Substitutions in an antibody Fv against a Nif11 domain-containing protein

The starting design is an antibody Fv that sits against a largely helical surface of a Nif11 domain-containing protein from Enterobacterales. Every structure and binding effect described here is a computational prediction, not a measurement.

Target: MSVPLFEQFYQQGKKDKLAGVSREQAQQQADYFSSPAFLDAIQRESEFAGKTYSQSQNKKWRLLLSQEAAGAYWDGYEGRK

Starting design: VH: QVQLQESGPGLVKPSETLSLTCTVSGGSISTRNWTWIRQPPGKGLEWIGYIFSQRITDYNPSLKSRVTISVDTSKSQFSLKLSSVTAADTAVYYCATIHLGSSEGSLYLGVWGHGTTVTVSS VL: DIQMTQSPSSVSASVGDRVTITCRASQGIGKALAWYQQKPGKAPKLLIYAASSLQSGVPSRFSGSGSGTDFTLTISSLQPEDFATYYCQQLDVDGSTFGQGTKVEIK

Backbone model:
């Protein structure tokens, strides 16, 4: 059984909330998950579904990955689950 | 926790447009990737289409010419329109969210609505 | 346009039996496959994603394997609550297809 891909961002959101990070500052952290640096690293590190994708499919993947990472962060920050 | 509820008319006349809404309640709306699935009576599941990030849609090729999926984030709602319906469109319709799981990264339908029955009949 | 073929269409089994359901994709899908359980009148419930990753709260008697085109769901020791219909699903950034389902019935 593997740890969820973005569990660390859930934990980071939770930690930020407990540390008193403002909602405005949390938004800046969430915006990082749309950055090329983040997305390039995640895609380099992972071969999603154990296969390779076309350039157009990768554009869809990057949008999805950004949303999933930010969602995990916000779930942690907002105390969801 | 997060809950999905389908709503819309249970009876639709042939040739008209089926219109359904899925409302998110009971928690976070952080997931913005939505799908519709249907199941004709006594038959299997059929994917209708999805929308990622309110912008990127893909539809089942067999339905593509008749289907539109859209999102209204201000109402926490996700909609399906299926035009020119026939008796073949009679089914239970489900909405669901699309999730990404595990370090191997694949998509799955993590939260499902309860389903709403739509009958196409005169 | 990917087709998913499940077999068998149904299986009749007793409590305690080992049950194996297969799903075949018409072209390679890597591990982009999920398994769902559905009981009459209810929405499907996720069992397994990424071909072999067990969803939280799902009993360990459920397992999945495979990659590419051939996939298997196994129930190691069938329990009374496992009598249901099972579906595989290919789901990826370009679309989705379900298998036709396998009904597991009490013998």
């Amino acid at each position: 059984m593997s740890v969820p891909l973005f569990e660390q961002f859930y934990q980071q959101g939770k930690k930020d909330k407990l540390a008193g990070v403002s909602r405005e500052q949390a938004q800046q952290q969430a915006d990082y998950f749309s950055s090329p640096a983040f997305l390039d690293a995640i895609q380099r590190e992972s071969e999603f579904a154990g296969k390779t994708y076309s350039q157009s499919q990768n554009k869809k993947w990057r949008l999805l990955l950004s949303q999933e990472a930010a969602g995990a962060y916000w779930d942690g920050y907002e105390g969801r689950k | 926790q997060v809950q999905l509820q389908e709503s819309g008319p249970g009876l639709v006349k042939p040739s008209e447009t089926l219109s359904l809404t899925c409302t998110v309640s009971g928690g976070s709306i952080s997931t913005r990737n939505w799908t519709w699935i249907r199941q004709p009576p006594g038959k299997g599941l059929e994917w209708i289409g999805y929308i990622f990030s309110q912008r990127i849609t893909d539809y089942n090729p067999s339905l593509k010419s008749r289907v539109t999926i859209s999102v209204d984030t201000s109402k926490s709602q996700f909609s399906l329109k299926l035009s020119s319906v026939t008796a073949a469109d009679t089914a239970v319709y489900y909405c669901a969210t699309i999730h990404l799981g595990s370090s191997e990264g694949s998509l799955y339908l993590g939260v499902w609505g309860h389903g709403t029955t739509v009958t196409v009949s005169s | 346009d990917i087709q998913m073929t499940q077999s068998p269409s149904s299986v009749s089994a007793s409590v305690g039996d080992r049950v194996t359901i297969t799903c075949r994709a018409s072209q390679g899908i890597g591990k982009a496959l999920a398994w769902y359980q559905q009981k009459p009148g209810k929405a499907p419930k996720l069992l397994i994603y990424a071909a072999s990753s067990l969803q939280s709260g799902v009993p360990s008697r459920f397992s999945g394997s495979g990659s590419g085109t051939d996939f298997t769901l196994t129930i190691s020791s069938l329990q009374p609550e496992d009598f249901a219909t099972y579906y595989c699903q290919q789901l990826d950034v370009d679309g989705s297809t379900f298998g036709q389902g396998t009904k597991v019935e009490i013998k």

H: and L: mark heavy- and light-chain residues, numbered sequentially along each chain; unprefixed residues are the target's. In CDR-H3, H:Leu100 rests against Phe6, Trp61 and Glu68, and H:Leu107 against Trp61 and Leu64. CDR-H2 covers Leu63, while CDR-H1 reaches Asp75 and Arg80. In CDR-L3, L:Val93 lies against Gln57, Lys60 and Trp61, between L:Asp92, which pairs with Lys51, and L:Asp94, which pairs with Lys60. Each variant is built on and compared with the best design so far.

Q: How do H:Ile98→Val, H:Ser102→Tyr, L:Ser53→Thr and L:Asp94→Asn affect the bound state?

A: It is predicted to be destabilised, so the starting design stays. H:Tyr102 reaches Met1 and Leu5, where serine only grazed Pro4. Neutral L:Asn94, however, loses the Lys60 salt bridge and the Gln57 hydrogen bond. That loss is a plausible cause, though the substitutions are not separated.

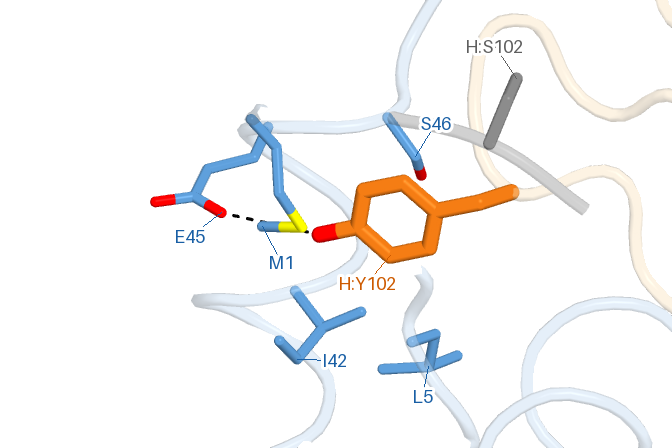
H:Ser102→Tyr near Met1 and Leu5, with the old binder laid onto the new pose, the old side chain gray, the new one orange and target residues blue. The close-ups each come from a single predicted structure, whose polar contacts are dashed; only those that persist from model to model count as bonds in the text.

Q: Is binding preserved with H:Ser28→Asp, H:Leu107→Thr, L:Ala32→Arg and L:Val93→Asp?

A: No, predicted binding falls sharply, and the variant is dropped. No reliable pose emerges, so new contacts cannot be read. H:Leu107 and L:Val93 both lay against Trp61, and making them polar may remove important hydrophobic cover.

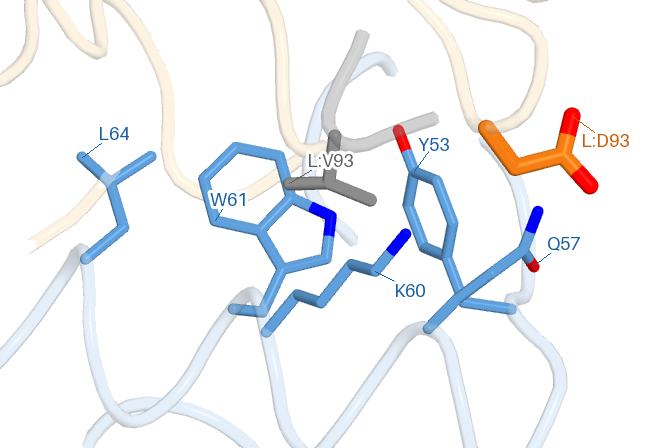
L:Val93→Asp near Gln57, Lys60 and Trp61, with the variant laid onto the earlier design's pose.

Q: Will H:Gly105→Phe and L:Ala32→Asp let the binder engage the target more strongly?

A: Yes, more strongly in the prediction, and both are carried forward. Glycine only skimmed the target, whereas H:Phe105 fills a pocket lined by Phe6, Ile42, Glu45, Ser46, Ala49, Lys51, Trp61 and Leu65. L:Asp32 forms a salt bridge with Lys51, where alanine merely brushed Ala49. The pose shifts, and H:Ser30 gains a backbone hydrogen bond to Gln67. Burial and charge pairing could both contribute.

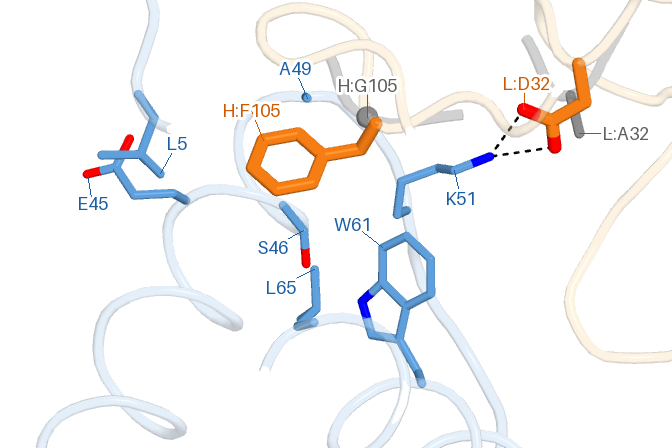
H:Gly105→Phe and L:Ala32→Asp with Ala49, Lys51, Trp61 and Leu65.

Q: How would you characterise the impact of H:Phe105→Leu on the bound state?

A: The modelled bound state is destabilised, so phenylalanine stays. Leucine retains only Ser46 and Trp61 from the pocket, and the pose shifts again. Hydrophobicity alone seems insufficient here: the ring's size and shape probably matter.

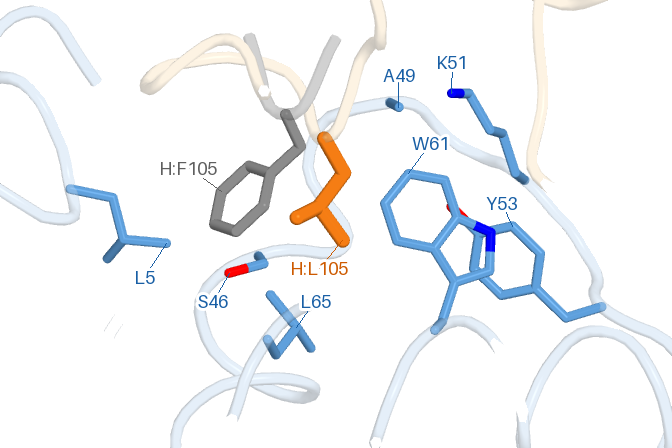
H:Phe105→Leu with Ser46, Ala49, Trp61 and Leu65.

Q: Is binding preserved in the variant with H:Ser103→Gly and L:Asp94→Met?

A: No, it is predicted to be greatly reduced, and neither is kept. Methionine still touches Gln57 and Lys60 but loses the hydrogen bond and salt bridge, as asparagine did. H:Ser103 had little contact to lose, although glycine could loosen CDR-H3 and share the blame.

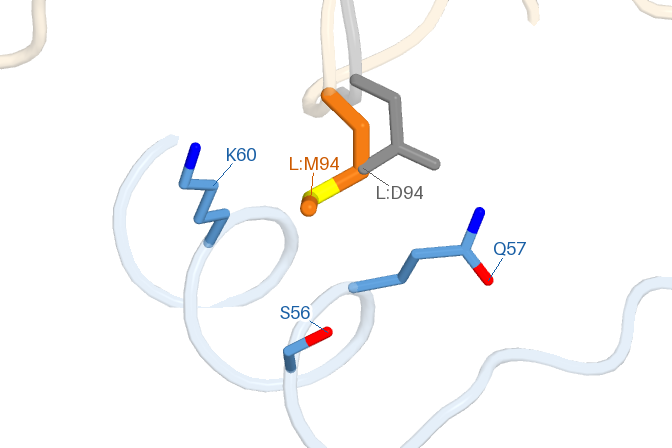
L:Asp94→Met beside Ser56, Gln57 and Lys60.

Q: Will H:Leu100→Asn let the binder engage the target more strongly?

A: No, far less strongly by prediction, so leucine stays. The variant has no dependable pose. Leucine nestled against Phe6, Trp61 and Glu68, and a similarly sized polar amide is probably a poor partner for those aromatic rings.

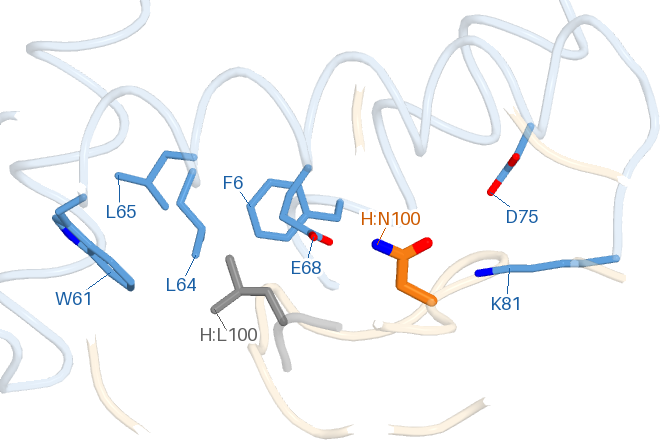
H:Leu100→Asn near Phe6, Trp61 and Glu68, with the variant laid onto the earlier design's pose.

Q: What does H:Gly26→Arg do to the bound state?

A: The computed bound state is essentially unaltered, and glycine is retained. Either residue at this edge of CDR-H1 only grazes Arg80. A salt bridge appears between H:Arg32 and Glu68, without a clear overall benefit.

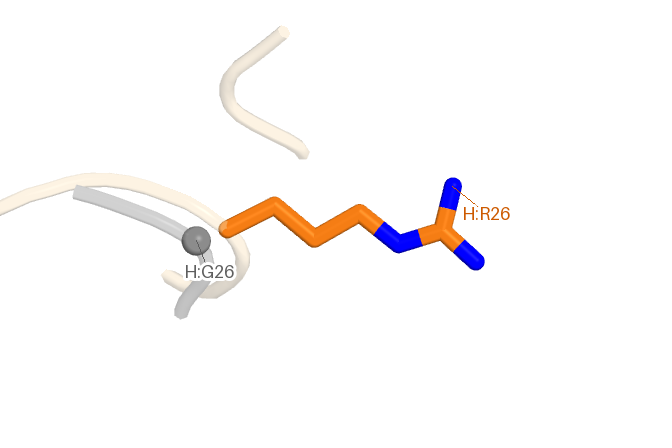
H:Gly26→Arg, with no target residue close enough to be drawn.

Q: Is binding to the target preserved in the H:Phe52→Ile variant?

A: Preserved and improved, the prediction says, and isoleucine is carried forward. Phenylalanine at this CDR-H2 position contacted Leu64, while isoleucine meets both Leu63 and Leu64. A compact, branched side chain seems to fit these neighbouring leucines better than a flat ring.

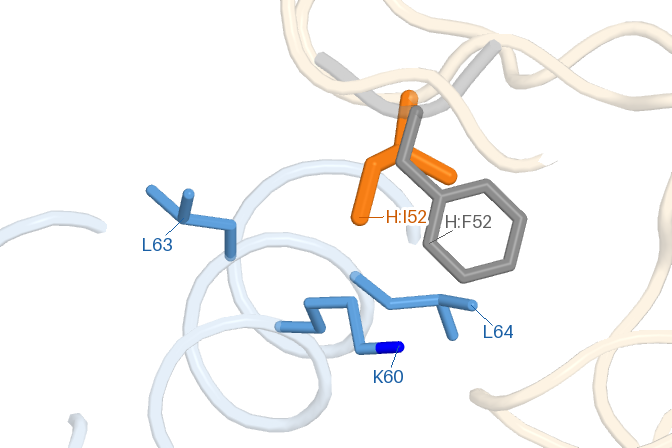
H:Phe52→Ile against Lys60, Leu63 and Leu64.

Q: Will H:Ile56→Val, H:Ile98→Leu, H:Glu104→His and H:Ser106→Ala strengthen engagement?

A: Yes, stronger engagement is predicted, and all four are kept. H:Val56 preserves isoleucine's contacts with Lys60 and Leu63, and the three CDR-H3 replacements hardly touch the target. Nearby, H:Leu100 gains Leu65 and H:Phe105 gains Leu5. The loop may be seated better, but no single substitution can be credited.

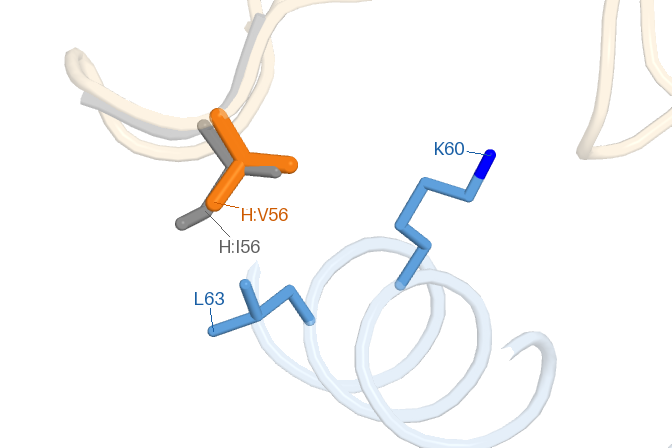
H:Ile56→Val beside Lys60 and Leu63.

Q: How do H:Asn33→Thr, H:Leu98→Val, H:His104→Phe and H:Phe105→Tyr affect the bound state?

A: It is predicted to be greatly destabilised, and none is kept. H:Phe104 moves in against Leu5, Phe6, Ile42 and Leu65, leaving H:Tyr105 with just Ala49 and Lys51. The rings may compete for one pocket, or the hydroxyl may resist burial. H:Thr33 gains a hydrogen bond to Gln67, but CDR-H1 loses contact with Gly71 and Trp74.

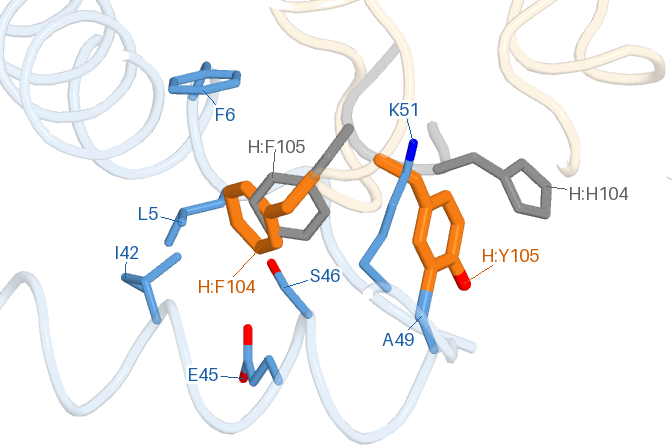
H:Phe105→Tyr and H:His104→Phe with Leu5, Phe6, Ile42, Ala49 and Lys51.

Q: Is binding preserved in the H:Ser102→Leu variant?

A: No, predicted binding is reduced, so serine stays. In the best design so far, it touches Pro4 and hydrogen-bonds to the backbone of Leu5 and Phe6. Leucine trades these for packing against Leu5, Phe9 and Glu68, and H:Leu100 loses Phe6. A small hydroxyl seems to suit this spot better than bulk, which also fits the earlier tyrosine variant.

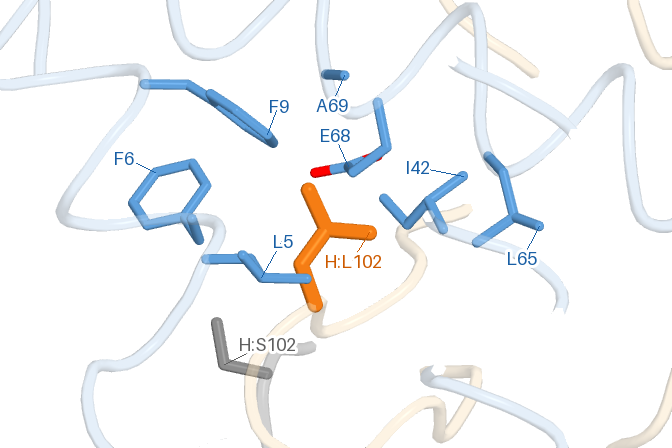
H:Ser102→Leu near Leu5, Phe6, Phe9 and Glu68.

Q: Will H:Ser53→Asn let the binder engage the target more strongly?

A: No, about as strongly in the model, and serine remains. Asparagine keeps the Gln67 contact and adds Leu63, while L:Val93 loses a backbone hydrogen bond to Lys60. This CDR-H2 position appears to accept either small polar residue.

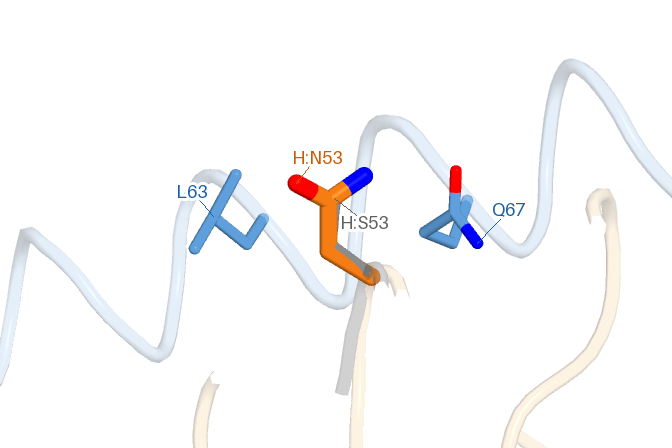
H:Ser53→Asn beside Leu63 and Gln67.

Q: How would you characterise the impact of H:Ser30→Arg and H:Asn33→Arg on the bound state?

A: The prediction is severe destabilisation, and both are discarded. H:Arg33 adds packing on Leu64, a hydrogen bond to Gln67 and a salt bridge with Glu68. Yet position 30 loses its backbone hydrogen bond to Gln67, and contacts with Gly71 and Trp74 vanish. The long side chains may unseat CDR-H1, costing more than the new bonds repay.

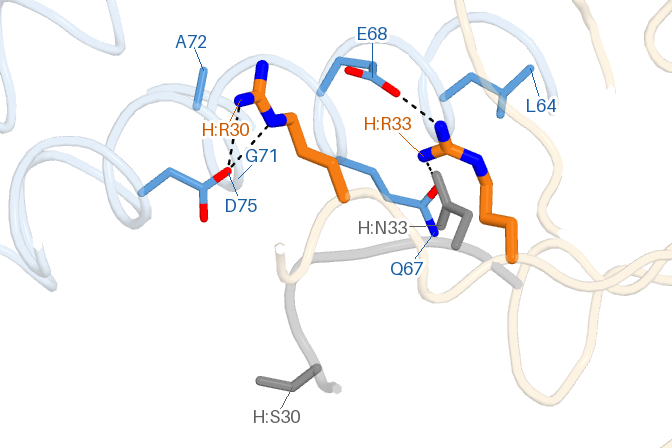
H:Asn33→Arg and H:Ser30→Arg with Leu64, Gln67, Glu68 and Asp75.

Q: Is binding preserved in the H:Tyr50→Arg variant?

A: Yes, it is predicted to be essentially preserved, though tyrosine is retained. Tyrosine scarcely reached Lys60, and arginine puts a like charge close to it. The contacts do not explain the tolerance, though acidic H:Asp58 and L:Asp94 may offset the repulsion.

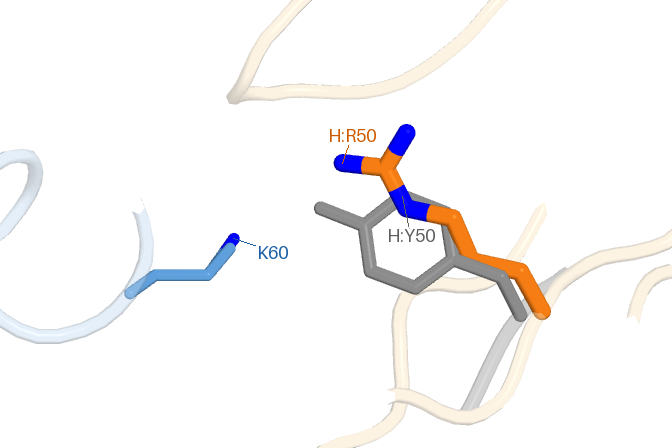
H:Tyr50→Arg near Lys60.

Q: Will H:Gly26→Ser, H:Ser28→Glu, H:Thr31→Asp and H:Ile52→Met strengthen engagement?

A: No, predicted engagement is much weaker, and none is adopted. H:Asp31 exchanges packing on Trp74 for a salt bridge with Arg80, while H:Arg32 loses Glu68 and Gly71. H:Met52 touches Lys60 and Leu64 but gives up Leu63. Positions 26 and 28 make little or no contact, so changes around 31 and 52 are the likelier causes.

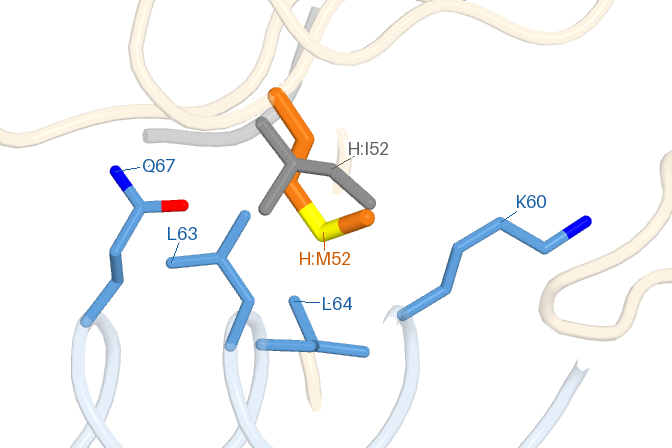
H:Ile52→Met with Lys60, Leu63, Leu64 and Gln67.

The best design overall carries H:Phe52→Ile, H:Ile56→Val, H:Ile98→Leu, H:Glu104→His, H:Gly105→Phe, H:Ser106→Ala and L:Ala32→Asp. It has a confidently modelled interface and is predicted to bind far better than the start.

Final design: VH: QVQLQESGPGLVKPSETLSLTCTVSGGSISTRNWTWIRQPPGKGLEWIGYIISQRVTDYNPSLKSRVTISVDTSKSQFSLKLSSVTAADTAVYYCATLHLGSSHFALYLGVWGHGTTVTVSS VL: DIQMTQSPSSVSASVGDRVTITCRASQGIGKDLAWYQQKPGKAPKLLIYAASSLQSGVPSRFSGSGSGTDFTLTISSLQPEDFATYYCQQLDVDGSTFGQGTKVEIK

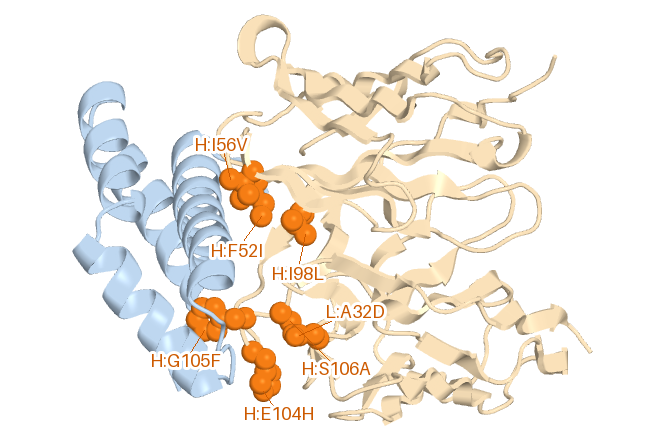
The whole final complex, with the target pale blue, the binder pale orange and side chains that differ from the start as orange spheres.

The predictions favour a hydrophobic centre supplied by CDR-H3: phenylalanine at H:105 in the pocket around Phe6, Ile42, Trp61 and Leu65, and leucine at H:100 beside it. They also favour serine at H:102 for the backbone of Leu5 and Phe6, and isoleucine at H:52 for Leu63 and Leu64. These preferences rest on single substitutions.

Less directly, they favour aspartates at L:32 and L:94 facing Lys51 and Lys60, nonpolar residues at L:93 and H:107, and a CDR-H1 that stays seated along Gln67, Glu68, Gly71 and Trp74. The substitutions tried alone at H:26, H:50 and H:53 make little predicted difference. The things to avoid are a smaller side chain at H:105, a polar one at H:100, bulk at H:102, and new salt bridges that come at the expense of existing packing.